The target is a bacterial phage tail protein.

Target sequence: MVDIAWPPDLMPYKVAFYLQSHVGGAESPITRTTKKYGLSAPRWVARLTFRGGYDGMPHLYEPGGFGPRLDSLLADLEGGLNVAVFHDFRRPMPLRPMMIRSSLVLDAADVGDTHITVRGFAPGAVALGLGDYVGGDGRPHIISHSRTIDAGGTVSGAGSIMADGSGAAIIGVRPHISALIPSGTFAQWPVTGRFELVSEDAGQNETEVGQATEYALDFTEKLV

Starting minibinder sequence: HMDSFDVKQLVFYLVARAANEKNLKKAKELLKEYKDDEELHYMMMSYVYIVNDERVIEELEDI

Predicted complex (target, then binder):
Amino acid sequence: MVDIAWPPDLMPYKVAFYLQSHVGGAESPITRTTKKYGLSAPRWVARLTFRGGYDGMPHLYEPGGFGPRLDSLLADLEGGLNVAVFHDFRRPMPLRPMMIRSSLVLDAADVGDTHITVRGFAPGAVALGLGDYVGGDGRPHIISHSRTIDAGGTVSGAGSIMADGSGAAIIGVRPHISALIPSGTFAQWPVTGRFELVSEDAGQNETEVGQATEYALDFTEKLV
Amino acid sequence: HMDSFDVKQLVFYLVARAANEKNLKKAKELLKEYKDDEELHYMMMSYVYIVNDERVIEELEDI
Repeated sequence: MVDIAWPPDLMPYKVAFYLQSHVGGAESPITRTTKKYGLSAPRWVARLTFRGGYDGMPHLYEPGGFGPRLDSLLADLEGGLNVAVFHDFRRPMPLRPMMIRSSLVLDAADVGDTHITVRGFAPGAVALGLGDYVGGDGRPHIISHSRTIDAGGTVSGAGSIMADGSGAAIIGVRPHISALIPSGTFAQWPVTGRFELVSEDAGQNETEVGQATEYALDFTEKLV
Repeated sequence: HMDSFDVKQLVFYLVARAANEKNLKKAKELLKEYKDDEELHYMMMSYVYIVNDERVIEELEDI
């Protein structure tokens, strides 16, 4: 089992990326409601859809377009024996990408923490917002609740998180922190996770002559 | 005329290969042509910053 880095020139055209509880046991209606043992930690689920053989741009891609690159990735995944490493392609960076050029660092965080402090913002600047990601423990963590420190003391549940006078922002995350983060860890984007291929619909090619083929890949986060 | 999705894919491809001056020039032209497409600029500049090539950043940052 190896981690397969996502090809830098392969962009999905449709993305579903969301946090879901993984329920162990049979997928029958009877057992899905009974036991949530050891699997209660939420897992990321992704469905990535690709278009191959696109008429508008065949001469601008590498020979063979996206199809050969997708086939190569699928070969490297070996039917799900290997792990794909990728991020939410809809949000590779915070809403304000210019801030990532700064050396942003994380304070120490322990397993189970629902908040993390990020430092290195300009004092009083917009740091991050709801729906942005933060990492540091090998998993994506989405900002889903926030503590905003502003001059008026107002807390916004729907807005940006402001850095304080020291350039620090305390952010609420989901899922909770899942491995120790040492103080001084650099915050990096895109925030990647490790994903196991669950199913592929690439064999359902119903291409008519002159139409793009659609490929869909389903992934579930592989924990530890 | 390419649609917005095709432009995004093309710029993404070009930015990933922007060490080639021809690709960088073409990416710049497309970003200028679609300068009012804020989603396109967010996505493409996101990947420009991820690649973190300072020359490419300087050429594309202010479009």

All structures and changes in binding here are predicted, not measured.

Does F12Y+Y42V weaken the interaction between the binder and the target?

Prediction: Yes, greatly, and the mutant cannot be placed reliably on the target. In the starting design, binder Phe12 in helix 1 lies against target Pro8 through Met11. Binder Tyr42 in helix 3 rests on target Pro92 and Leu95 and hydrogen-bonds to the Met93 backbone. Valine lacks tyrosine's reach and hydroxyl, though either swap could be responsible. The starting design remains the running best.

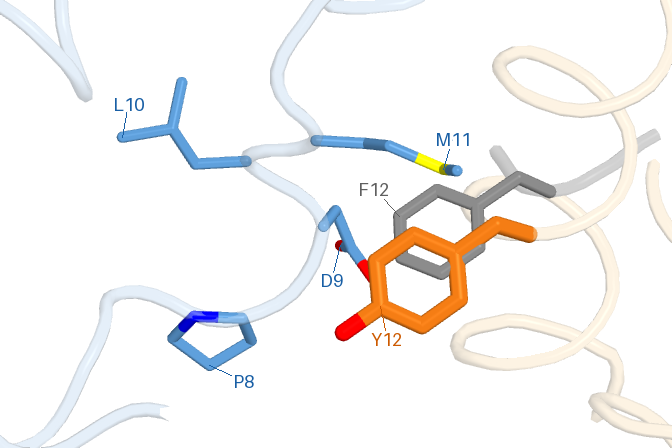
F12Y beside target Pro8 through Met11, with the old side chain gray, the new one orange and target residues blue. Throughout, dashed lines are the polar contacts of just the one model drawn; some don't hold up in repeat predictions, and the text doesn't count them.

Does binding get worse or better with A16K?

Prediction: Much better, most likely. Binder Ala16 in helix 1 simply touches target Asp9, whereas lysine forms a salt bridge with it. This charge pairing probably outweighs losses elsewhere, including binder Gln9's hydrogen bond to the target's Met11 backbone. A16K is carried forward.

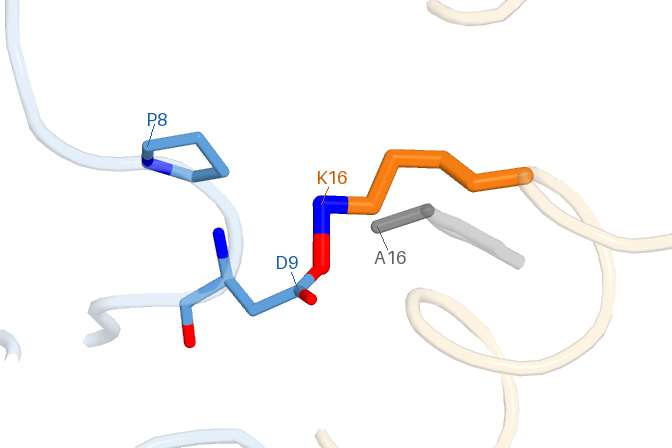
A16K beside target Pro8 and Asp9.

Does D3G+S46V favour binding or disfavour it?

Prediction: It strongly disfavours it, and no dependable complex emerges. Glycine removes the charge with which binder Asp3, in a loop, pairs with target Arg51. Branched valine may also crowd the spot where binder Ser46 in helix 3 meets target Met93. The effects cannot be separated, and neither swap is kept.

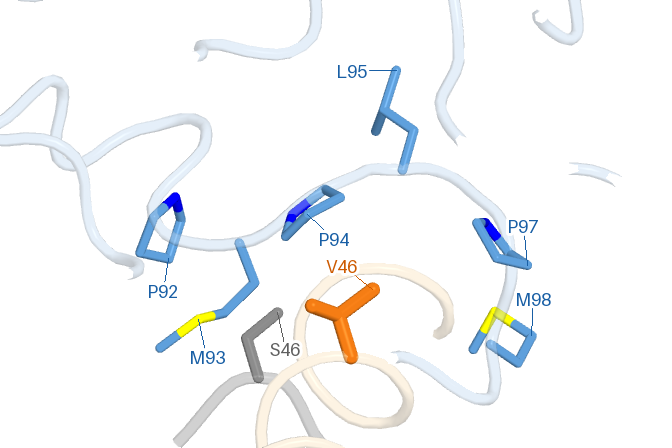
S46V among target residues including Pro92, Met93 and Pro97.

What happens to binding in the E54F mutant?

Prediction: It likely goes down. Binder Glu54 in helix 4 only grazes target Arg101, and phenylalanine finds no lasting partner. Losing a negative charge near arginine may matter, but contacts elsewhere are both gained and lost, leaving the cause unclear. Glu54 stays.

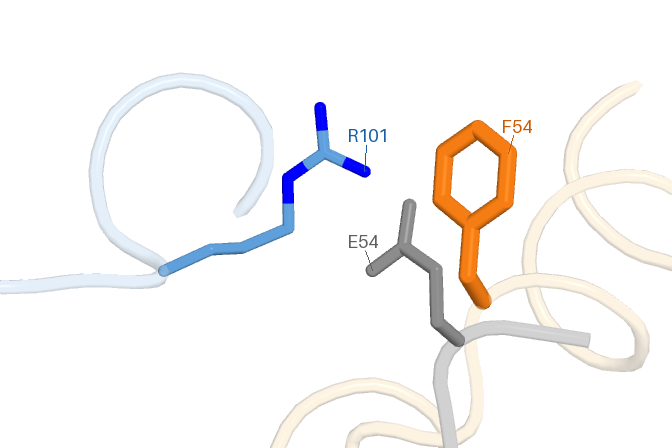
E54F beside target Arg101.

Would you expect F5W+K16M to help this binder engage the target?

Prediction: No, it should hinder engagement considerably. At binder position 5 in helix 1, tryptophan covers target Met11, Pro12 and Tyr13, as phenylalanine does. Binder Met16 touches target Pro8 but gives up the salt bridge to Asp9. That loss is a plausible cause, although the larger ring may contribute. Both swaps are dropped.

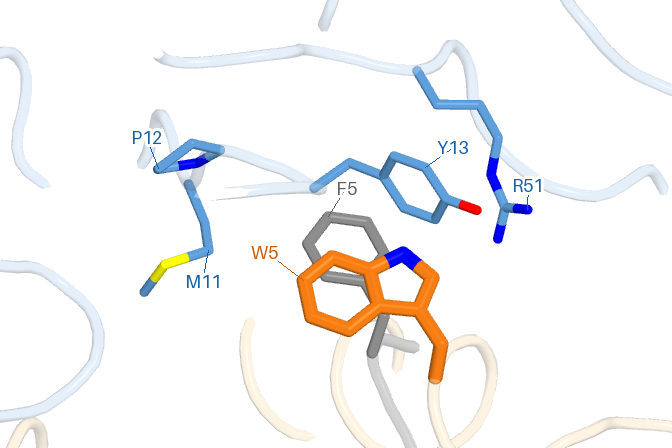
F5W beside target Met11, Pro12, Tyr13 and Arg51.

What effect do you predict for L10K+M43I on complex formation?

Prediction: Complex formation is strongly favoured. Binder position 10 in helix 1 has no persistent target contact as leucine or lysine, and position 43 in helix 3 meets target Pro92 as either methionine or isoleucine. Binder Phe12 and Lys16 gain packing against target Asp9, while binder Arg17 loses its salt bridge there. These contacts do not readily explain so large a gain, and neither swap can be credited alone. Both join A16K in the running best.

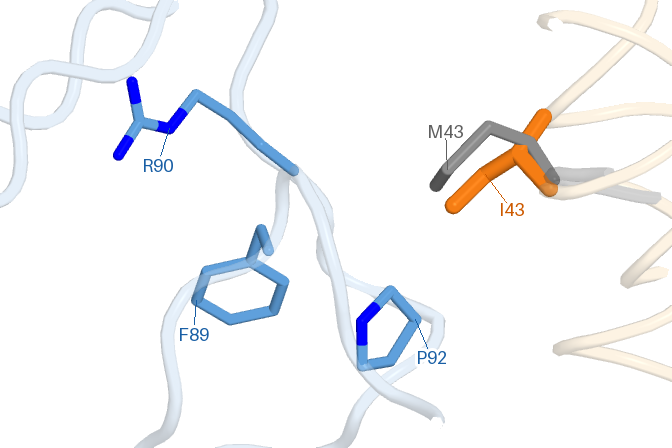
M43I beside target Phe89, Arg90 and Pro92.

Does Y13H+Y47V weaken the interaction with the target?

Prediction: Yes, severely, leaving the binder's position uncertain. In the running best, binder Tyr13 in helix 1 lies along target His59, Leu60 and Tyr61, while binder Tyr47 in helix 3 meets target Met11. Shrinking both side chains probably takes packing away from both helices at once. The tyrosines stay.

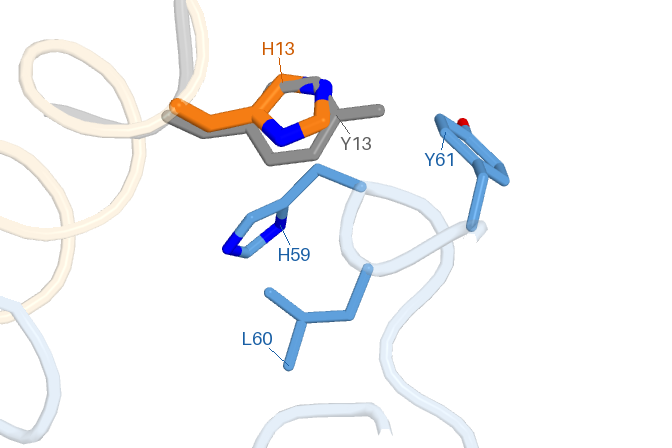
Y13H laid onto the earlier design's pose, beside target His59, Leu60 and Tyr61.

Can you tell whether binding gets worse or better with F5E?

Prediction: Much worse, most likely. Binder Phe5 spreads across target Met11, Pro12, Tyr13 and Arg51, of which glutamate keeps only Tyr13. The acid gains no salt bridge with Arg51, suggesting that this patch prefers a broad nonpolar face to a negative charge. Phe5 is retained.

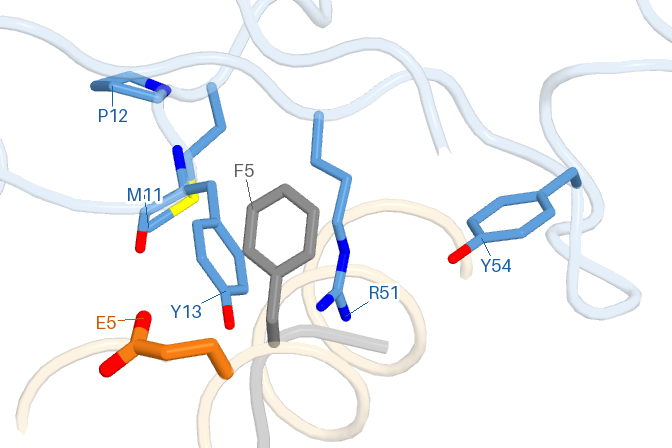
F5E beside target Met11, Pro12, Tyr13, Arg51 and Tyr54.

Does E54D+E61L favour binding or disfavour it?

Prediction: It disfavours it by a wide margin. Both swaps sit in helix 4. In the running best, binder Glu54 now forms a salt bridge with target Arg101, and aspartate preserves it. Binder Glu61 touches target Met98, a contact that leucine fails to hold despite being more hydrophobic. Helix 1 also loses some packing, so the cost may be spread across the interface. Neither swap is kept.

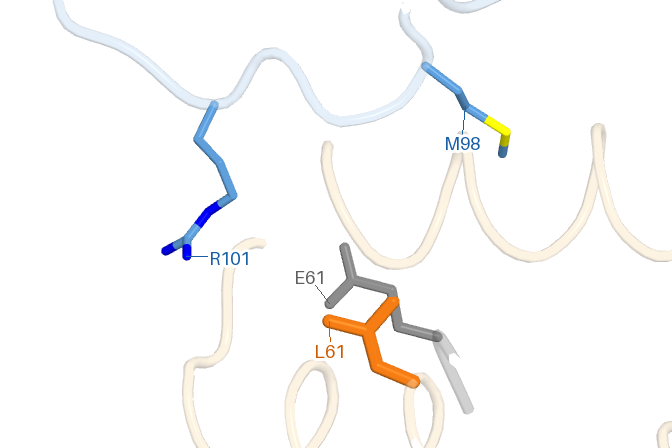
E61L beside target Met98 and Arg101.

What happens to binding in the Y49L mutant?

Prediction: It likely falls sharply. Binder Tyr49 in helix 3 spans target Pro97, Met98 and Arg101, but leucine no longer reaches Arg101. The binder shifts, losing its Asp3 salt bridge to target Arg51 and part of its Phe5 packing. The long aromatic side chain may therefore help seat the whole binder. Tyr49 stays.

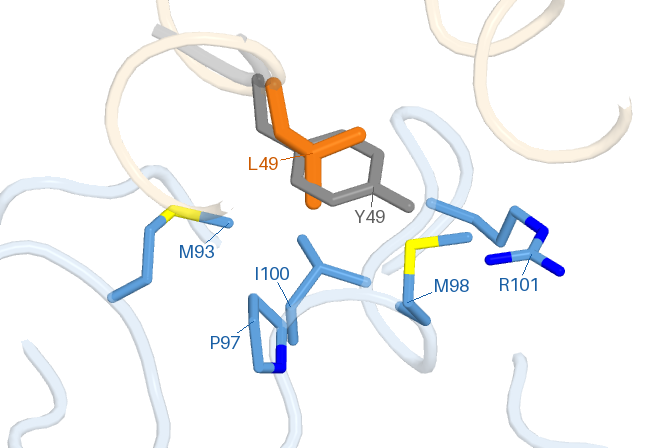
Y49L among target residues including Pro97, Met98 and Arg101.

Would you expect F12W+I50L to help the binder engage the target?

Prediction: No, it should hinder engagement. Binder Trp12 hydrogen-bonds to target Asp9 and still meets Met11, but loses Pro8. In helix 3, binder Leu50 keeps isoleucine's contacts with target Pro92 and Met93 but loses Pro8 and Pro190. The new hydrogen bond apparently cannot make up for a poorer fit against the prolines. The running best is unchanged.

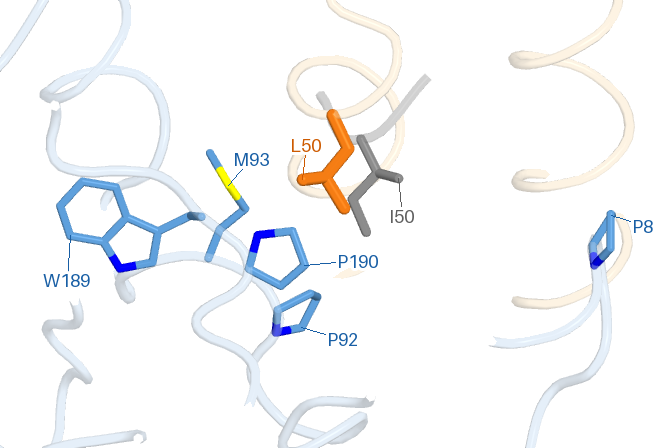
I50L beside target Pro8, Pro92, Met93, Trp189 and Pro190.

What effect do you predict for Y42A+I50E on complex formation?

Prediction: Complex formation is heavily disfavoured, with no convincing bound arrangement. Alanine removes the binder Tyr42 ring that lies against target Arg91, Pro92, Met93, Leu95 and Pro97. Glutamate puts a charge where binder Ile50 sits among target prolines and Met93. Either change could plausibly disrupt this largely nonpolar patch, and both are discarded.

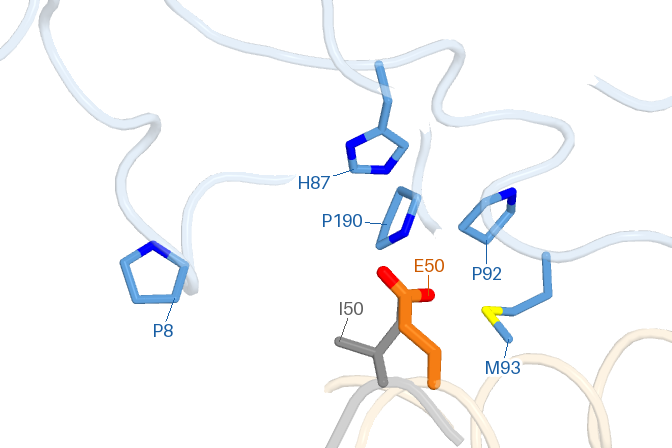
I50E beside target Pro8, His87, Pro92, Met93 and Pro190.

Does K8R+F12H weaken the interaction?

Prediction: Yes, greatly. Binder Lys8 in helix 1 only brushes target Met11, whereas arginine settles against it and hydrogen-bonds to the backbones of target Pro12 and Phe89. However, the smaller, more polar binder His12 loses target Pro8 and Asp9, and binder Asp6 loses its salt bridge to target Arg51. The losses seem to outweigh the new bonds, though arginine's effect alone is unknown. Neither swap is carried forward.

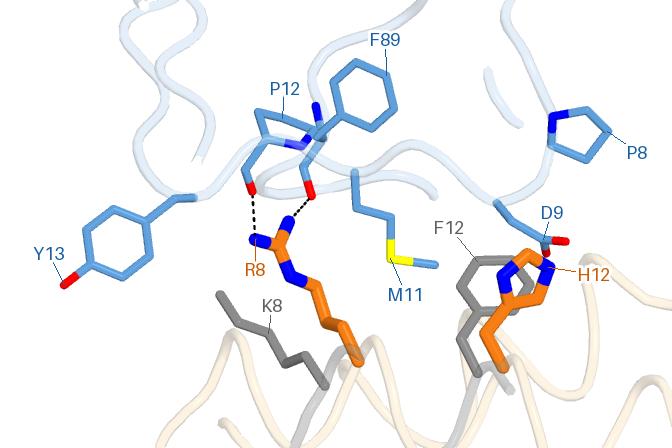
K8R+F12H among target residues including Pro8, Asp9, Met11, Pro12 and Phe89.

Does binding get worse or better with K26E?

Prediction: Most likely neither. Binder position 26 in helix 2 makes no sustained contact with the target as lysine or glutamate, which probably explains why reversing its charge matters so little. The running best keeps Lys26.

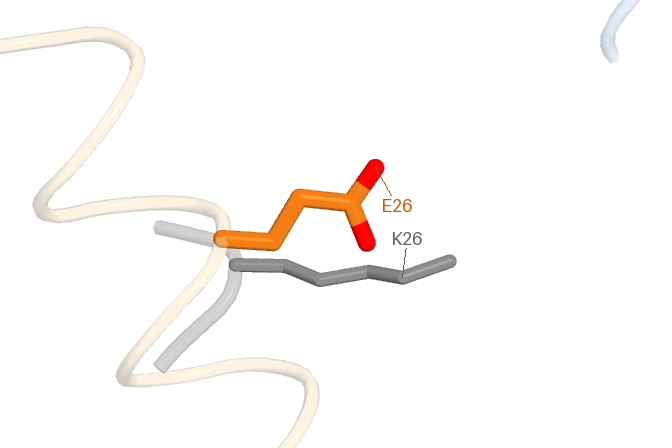
K26E, with no target residue near enough to be drawn.

Does D3N+Y13W favour binding or disfavour it?

Prediction: It strongly disfavours it. At binder position 3, neutral asparagine reduces the salt bridge with target Arg51 to a glancing contact. Binder Trp13 loses tyrosine's hold on target His59, Leu60 and Tyr61 and only skims Asp9, suggesting that a larger ring is no substitute for a well-fitting one. Either loss could matter, and both swaps are dropped.

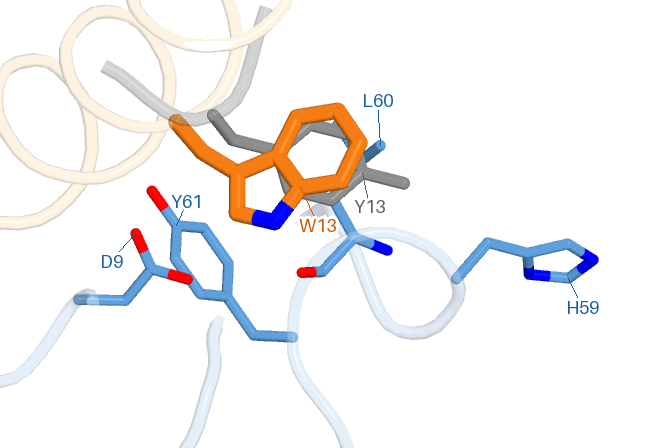
Y13W beside target Asp9, His59, Leu60 and Tyr61.

The best design overall carries L10K+A16K+M43I and is predicted to bind far better than the start, with a confidently modelled interface.

Final sequence: HMDSFDVKQKVFYLVKRAANEKNLKKAKELLKEYKDDEELHYIMMSYVYIVNDERVIEELEDI

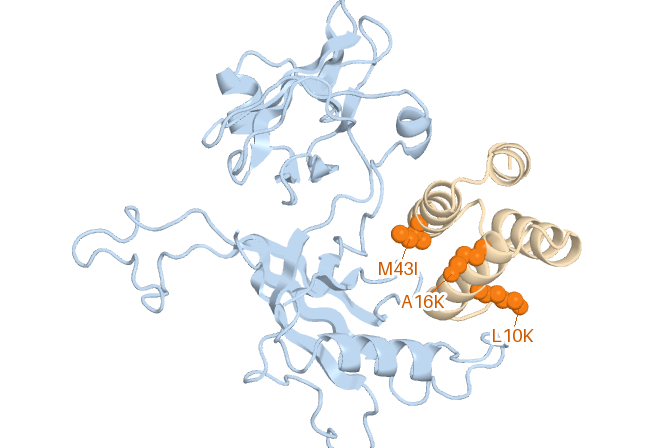
The final complex, with the target pale blue, the binder pale orange and the side chains changed by L10K+A16K+M43I as orange spheres.

The predictions favour a binder that lays aromatic and other nonpolar side chains from helices 1 and 3 across the target. In helix 1, binder Phe5 and Phe12 cover the stretch around target Met11, and binder Tyr13 fits the target's His59 to Tyr61 loop. In helix 3, binder Tyr42, Ile43, the small Ser46 and Ile50 surround target Pro92, while binder Tyr47 meets target Met11 and binder Tyr49 reaches target Arg101. Single swaps support the aromatic rings at positions 5 and 49; the evidence for the others comes from paired swaps.

Around this packing, the predictions favour complementary charges, most clearly binder Lys16 against target Asp9. The final model also pairs binder Asp3 and Asp6 with target Arg51, binder Arg17 with target Glu62, and binder Glu54 with target Arg101. Binder Lys10 and Ile43 are supported only as a pair. The predictions argue against neutralising the charges at binder positions 3, 16 and 54, putting acids on the nonpolar patches, resizing the interface rings, or trading close packing for extra hydrogen bonds.